The target is a CENP-V/GFA domain-containing protein: MNMIKGSCLCGGIHYSSHLSALSTAVCHCSDCQKQTGSAFSVNLLVHAQGFMVEGSSLGCYSKAGGSGLPVKRYFCTRCGSALYSEISAMPGLLAVKAGTLVQPANPTPDMHLWCASARPWVVIDRALPCFEQAPTE

Our starting binder is an antibody Fv, numbered sequentially along its heavy (H:) and light (L:) chains: VH: QVQLVQSGAEVKKPGASVKVSCKGSGYNTKYMLIHWVRQAPGQRLEWIGEIDDPKDDTKYNQKFKGRVTLTVDISASTAYMELSSLRSEDTAVYYCARPSPLIGRIINIWGQGTLVTVSS VL: DVVMTQSPLSLPVTPGEPASISCRSSQSFDKEDDRNYLNWYLQKPGQSPQLLIYGTMFRFSGVPDRFSGSGSGTDFTLKISRVEAEDVGVYYCMQTQPPPITFGQGTKVEIK

The predicted pose of the binder on its target:
């Protein structure tokens, strides 16, 4: 049984995992703003182990993140949907773009990242952790 | 990296109270979610409770109900655990701990521990 | 409360040999995936506990690959494929659902 399922806008790419998600993070960094065309990205953090992706139109763009280590951003080359990111600074984890999820249908945020870059009009839930940049562990 | 530094060892008499502090550093958030765990000599780890501030959400192990109070001073990045009506069986090392938010709120970062000795 | 039962409670090992630690819960944690709620910690002599394995089988960052975890339902296992001197200490399993958080008794691993 799949705990995680999603697809791009055109349906040409599907992903799944039988493992549950770990958390949900809202990222305000400028790269996420550019990639999504939104004020922020909403990311379901999942195990890379068990994550399966199918479809022939998967593209990848790699850029160094704030840590200096690569961030690989995967998208559909046909419809442009941003699907997930592989963050070298967070080994073993993937950041799935919540807007492409079928299941779980309605993840709620656990934290906010890169709050220093948040657009000034965005209202951030004060009951949640707000990290100025990447979270420190 | 994030660290939790606890107050020093305490010696108390039965019936007294103790207040252990736990200061976080290596920040990039004001948020405080702290668990408290103790370990009596030769015994297993025992969860006391957790405090999640600013959500103002505190949970206690029923075993300690009425004797323990958890608080946070967010401006000082410091959590406190106060245990009252001390008994000899409360002699233990008391730990504060913080979950890692990225891996599902799993307890990962531990303070160094505070020995509380209750003796007459 | 969920009771966590470890065996053995004492595990003397010869360096280079494998070790296996069992953890059993008094009830299952979740209908669909019990593995999410079982973690393993090592407390080395004189130190605070440190996270080894979370979610039954995922090694925390920096944990050597000689450590592995498995299990489901109420039965969980930590294995060390070849014990080294720095592996001595007390190993605890821990469950996080349902509350309260509870730990096993600990398994003391030592070099014989």

Nobody has measured binding here; every structure and every effect we discuss is a computed prediction.

If you make L:F58G in this binder, predicted binding to the target goes down. In the starting design, our reference, this CDR-L2 phenylalanine lies against L19, H47 and Q49 of the target, whose residues carry no prefix. Glycine has no side chain to cover that patch, which probably explains the loss, though the variant cannot be placed reliably. We keep the reference until something beats it.

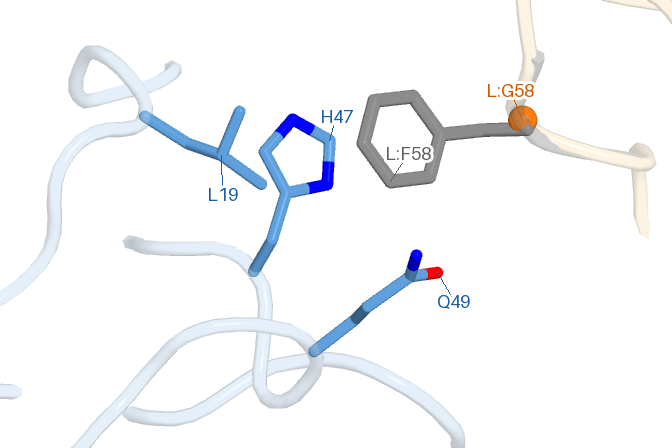
L:F58G, with the old residue in gray, the new one in orange, and target residues L19, H47 and Q49 in blue. These views use one predicted model apiece and draw its polar contacts as dashes; the discussion ignores those that don't recur across predictions.

The H:K55D plus H:L102Y form of the binder is predicted to grip the target far less tightly. H:K55, in CDR-H2, touches A127. H:L102, in CDR-H3, nestles among M90, M111 and P135 while its backbone hydrogen-bonds to S23. Tyrosine may be too bulky and polar there, but we also reverse a charge, so we cannot assign the blame.

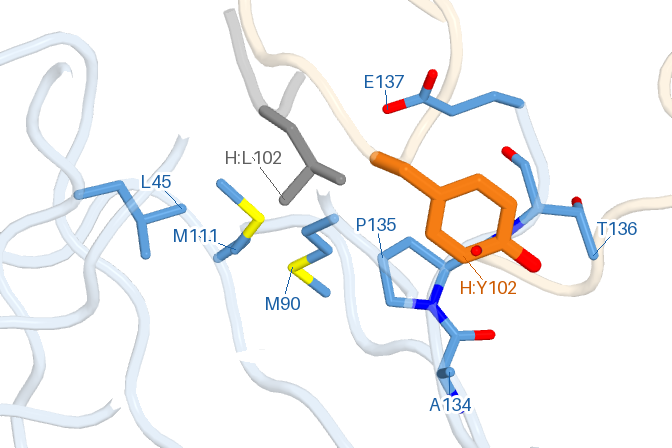
H:L102Y overlaid on the reference pose, near target residues including M90, M111 and P135.

If we introduce H:T29F, what we expect to see is much looser binding. This CDR-H1 threonine hydrogen-bonds to the backbone of C130 and leans on F131. Phenylalanine has no hydroxyl to make that bond, and its ring may crowd the target's main chain. No dependable binding geometry emerges.

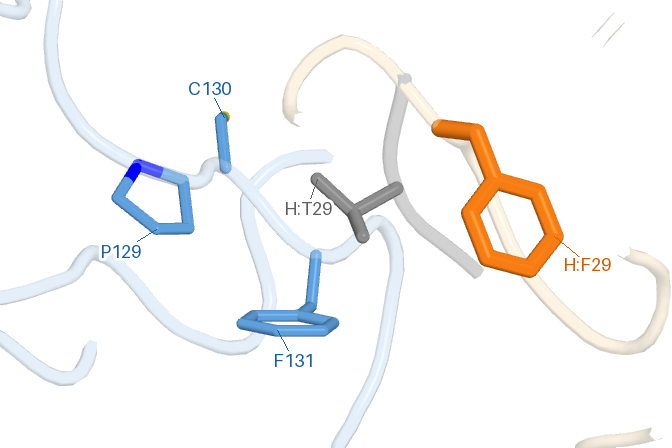
H:T29F beside target residues P129, C130 and F131.

If you make H:Y31L and L:Y54P together, predicted binding goes down sharply. H:Y31, in CDR-H1, rests against P129, and L:Y54, in the framework, meets H47. Aromatic rings stack well with proline and histidine, and here we give up both rings. The new proline could also distort the light chain's backbone, so either mutation might be responsible.

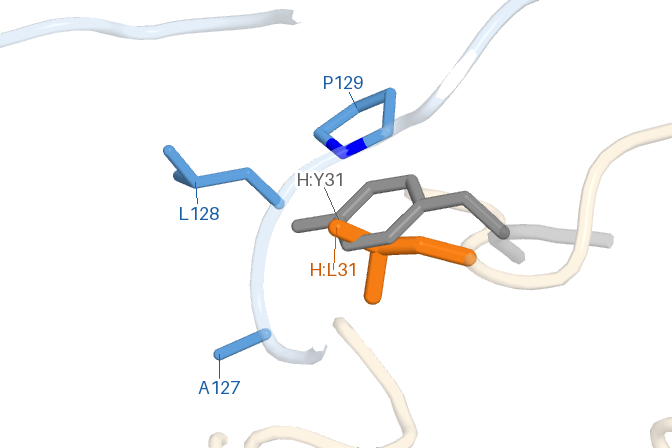
H:Y31L overlaid on the reference pose, with target residues A127, L128 and P129.

The L:F58L form grips the target far less tightly in the prediction. Leucine is still hydrophobic, yet we get no trustworthy picture of it against L19, H47 and Q49. So greasiness alone seems insufficient, and the flat ring may be what matters. The contacts do not explain why leucine fares worse than glycine.

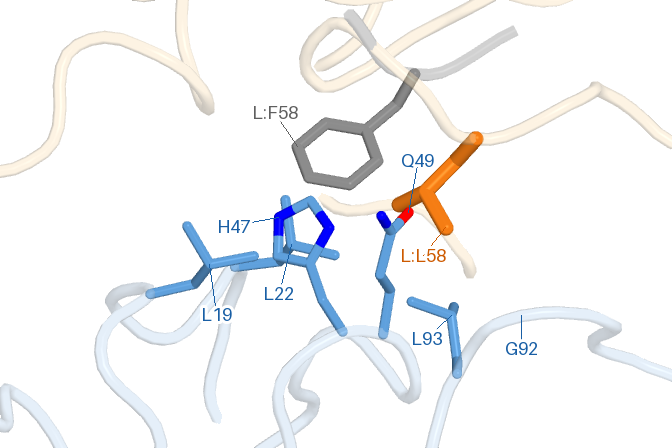
L:F58L among target residues including L19, H47 and Q49.

If we introduce H:K55Q, the prediction is much looser binding, with no settled pose. The lysine's contact is with A127, so there is no salt bridge to lose. Perhaps its long aliphatic stem or its positive charge helps position CDR-H2, but that modest contact hardly accounts for so large an effect.

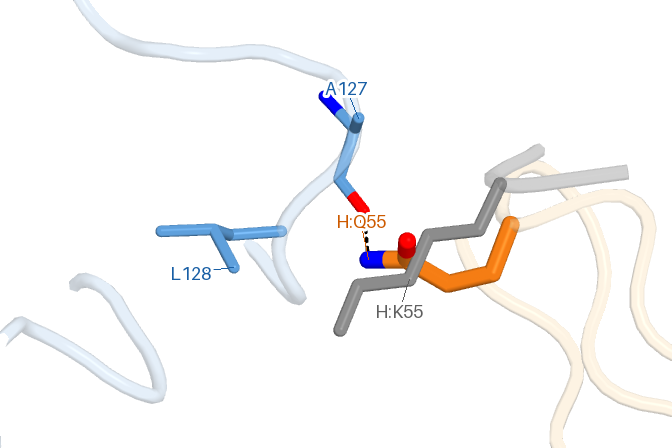
H:K55Q next to target residues A127 and L128.

Make H:G104Y, and computed binding goes down. This CDR-H3 glycine only grazes L22, and where the tyrosine would sit is uncertain. Glycine fits tight spaces and adopts backbone angles that other residues resist, so a large ring may either collide with its neighbors or reshape the loop.

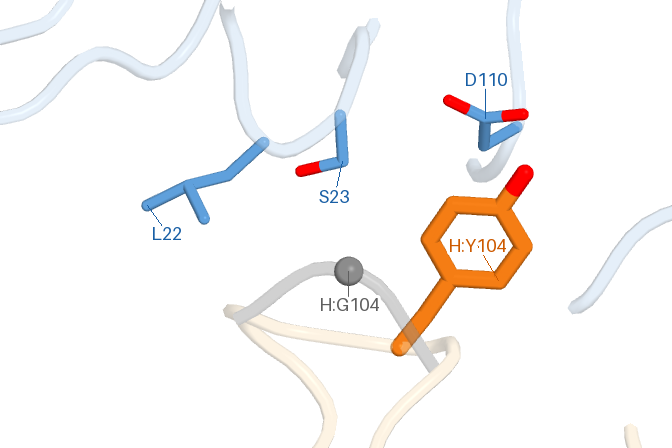
H:G104Y overlaid on the reference pose, with target residues L22, S23 and D110.

The form carrying H:P54E and L:Y54K is expected to hold the target far less tightly. In the reference, the CDR-H2 proline sits against A127 and the framework tyrosine against H47. Both become flexible, charged residues, which are costly to pull out of water. That is a plausible reason, although we cannot separate the two mutations.

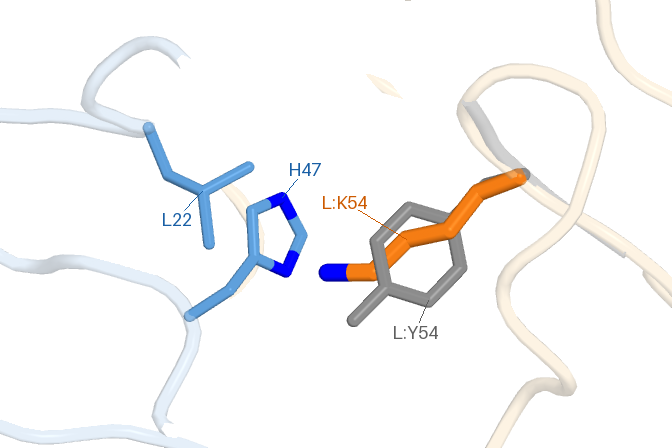
L:Y54K overlaid on the reference pose, with target residues L22 and H47.

If we introduce H:N28I, what we expect is looser binding. This CDR-H1 asparagine contacts F131 and T136 and hydrogen-bonds to the backbone of A134. Isoleucine is similar in size but has no amide. Its own contacts are unresolved, but we can infer that this exposed stretch of target backbone prefers a polar partner.

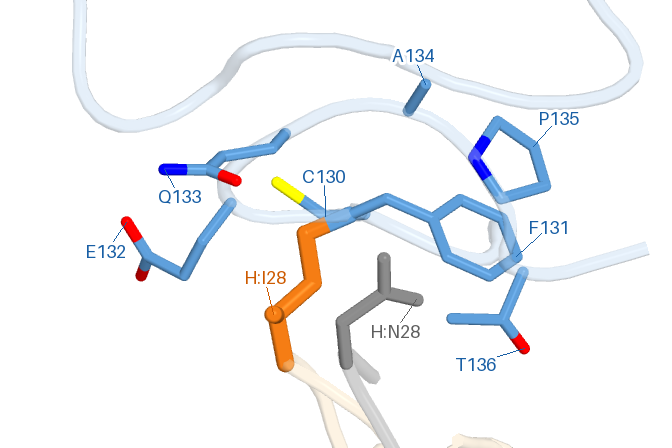
H:N28I along the target segment from C130 to T136.

If you make L:F58H, predicted binding falls a long way. Histidine keeps a flat ring to offer L19, H47 and Q49, but it is smaller and more polar, and the complex is left poorly defined. Taken with glycine and leucine, this suggests that the patch needs a side chain that is both aromatic and hydrophobic.

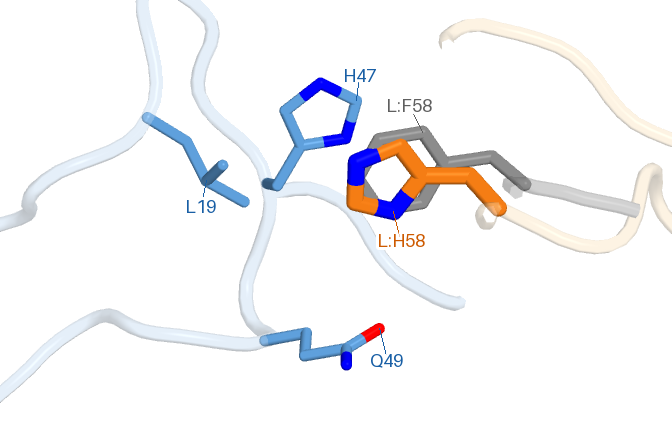
L:F58H facing target residues L19, H47 and Q49.

The H:T29Q form has a much weaker predicted grip and no clear docking position. Glutamine can donate a hydrogen bond, as threonine does to C130, but its polar group sits farther out on a flexible chain. With phenylalanine also losing, the likely lesson is that this spot beside F131 suits something short.

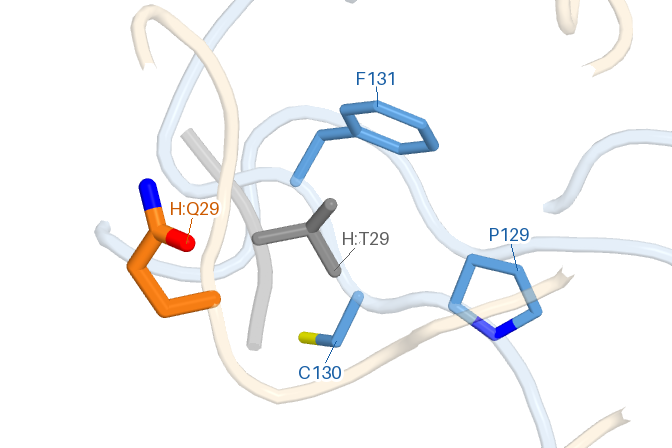
H:T29Q overlaid on the reference pose, with target residues P129, C130 and F131.

With L:F60H, what the computation shows is looser binding. This CDR-L2 phenylalanine has no persistent contact with the target, and the variant gives us no reliable structure, so the contacts offer no explanation. An indirect role in supporting nearby loops is only a guess.

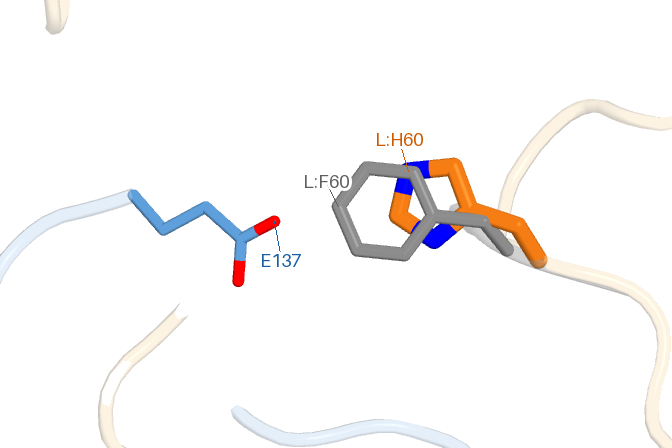
L:F60H with target residue E137.

If you combine H:S100K with L:Y54N, predicted binding drops steeply. H:S100, in CDR-H3, just brushes E137, and a lysine could in principle pair with that acid, but we have no credible pose showing it. Meanwhile, asparagine removes the ring that meets H47. Every variant replacing L:Y54 has done badly, though always alongside another mutation.

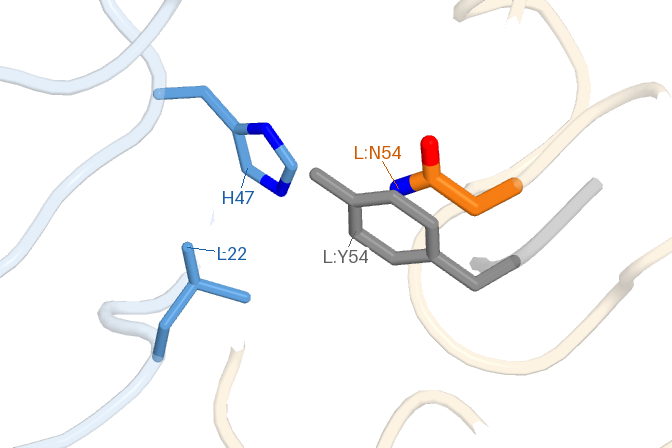
L:Y54N near target residues L22 and H47.

The H:P99V form is predicted to grip the target more tightly. Neither proline nor valine at this CDR-H3 position makes a lasting contact with the target. The change appears farther along the loop, where H:L102 now reaches L45. Releasing proline's backbone constraint may let that leucine settle better into its hydrophobic patch. We carry H:P99V forward, and this variant becomes the reference.

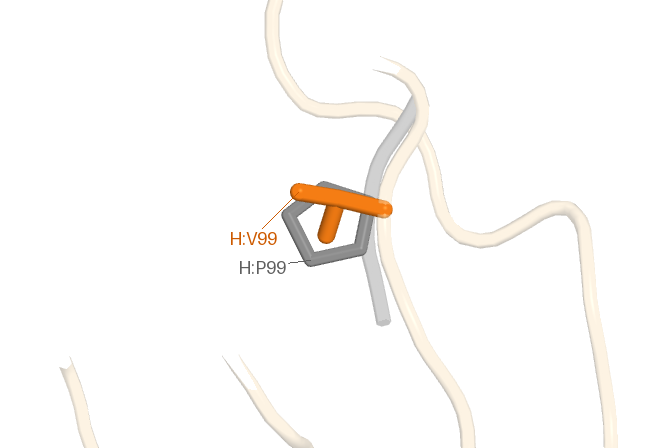
H:P99V, with no target residue close enough to be drawn.

If we introduce H:N28I and H:T29L on that background, we expect looser binding. In the reference, both residues touch F131; H:N28 hydrogen-bonds to the backbones of E132 and A134, and H:T29 to that of C130. Neither hydrophobic replacement stays engaged with the target. H:Y31 picks up C130 and H:M32 picks up F131, while H:I109 loses E137. The new packing apparently cannot repay the lost hydrogen bonds, and we keep neither mutation.

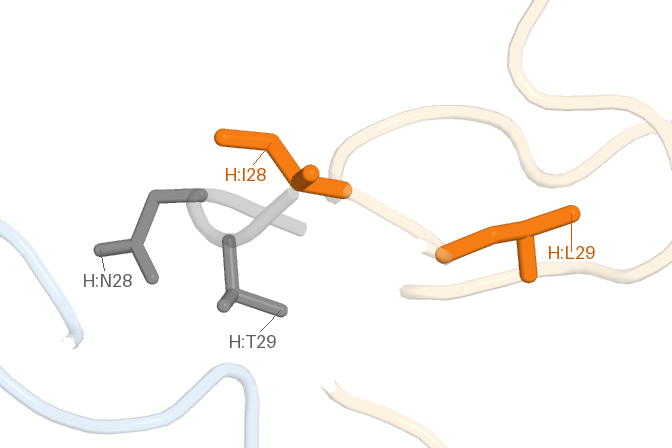
H:N28I and H:T29L, with the old binder overlaid on the new pose and no target residue close enough to be drawn.

If you make H:T29F together with H:P54V, computed binding goes far down. We again remove the hydroxyl that bonds to C130, and we also replace the proline beside A127, leaving no convincing pose. H:T29F alone was very damaging in the starting design, so it may be enough here, and we learn little about the valine. The reference stands.

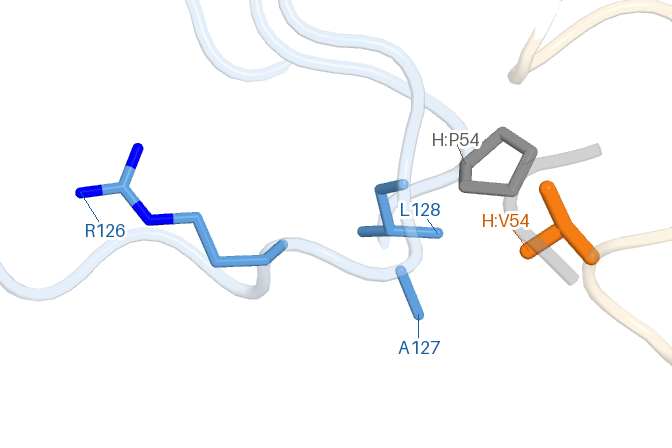
H:P54V beside target residues R126, A127 and L128.

The H:P101V plus H:I103L form is predicted to grip the target far more tightly. Both mutations are in CDR-H3. H:P101 lay against M111 and F131; the valine keeps M111, trades F131 for P129, and hydrogen-bonds through its backbone to E137. H:L103 skims L22, as the isoleucine did, and now L93 too. H:L102 also gains a backbone hydrogen bond to E137, while H:I109 loses its contact there. Proline lacks a backbone NH, so replacing it plausibly frees the loop to engage that glutamate, but neither mutation is tested alone. We keep both.

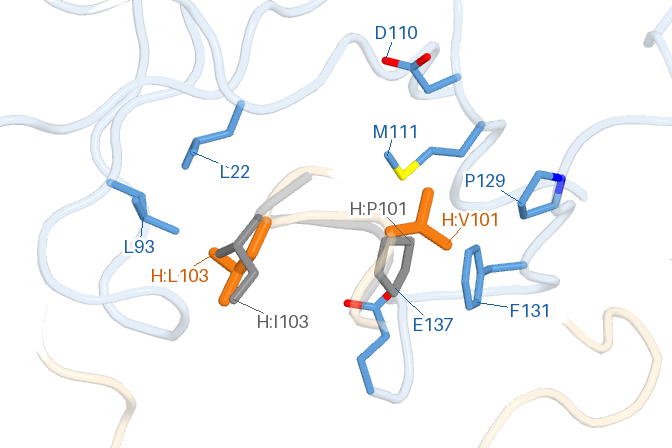
H:P101V and H:I103L among target residues including L22, L93, M111, P129 and E137.

Our best design therefore carries H:P99V, H:P101V and H:I103L, with a confidently modelled interface and far better predicted binding than we started with. Here is its sequence: VH: QVQLVQSGAEVKKPGASVKVSCKGSGYNTKYMLIHWVRQAPGQRLEWIGEIDDPKDDTKYNQKFKGRVTLTVDISASTAYMELSSLRSEDTAVYYCARVSVLLGRIINIWGQGTLVTVSS VL: DVVMTQSPLSLPVTPGEPASISCRSSQSFDKEDDRNYLNWYLQKPGQSPQLLIYGTMFRFSGVPDRFSGSGSGTDFTLKISRVEAEDVGVYYCMQTQPPPITFGQGTKVEIK

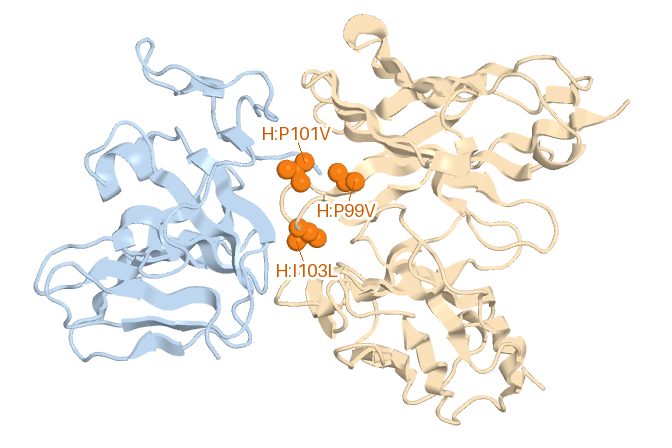
The final complex, with the target in pale blue, the binder in pale orange, and side chains that differ from the start as orange spheres.

So what does this target want? In CDR-H3, the predictions favor aliphatic side chains on a backbone free to hydrogen-bond. H:V101 and H:L102 together cover L45, M111, P129 and P135. Their backbones join H:S100 in holding E137, and H:L102 also bonds to S23. Valine is preferred to proline at H:99 and, in company with H:I103L, at H:101, while H:104 does better as glycine than as tyrosine.

In CDR-H1, they favor compact polar residues facing the target's backbone. In the final design it is H:N28 that bonds to C130 and touches F131; H:T29 is no longer a main contact, although every variant replacing it lost ground. Nearby, H:Y31 meets P129, and H:P54 and H:K55 meet A127, with only the lysine tested on its own.

On the light chain, they favor phenylalanine at L:58, over L19, H47 and Q49, and probably tyrosine at L:54. L:N36 bonds to S20 and L:M57 touches L19, though neither is tested. What the predictions discourage is giving up those rings, putting hydrophobic or longer side chains in place of H:N28 and H:T29, or swapping H:K55 for a neutral or acidic residue. They also caution against treating a residue such as L:F60 as free to change just because it makes no steady contact.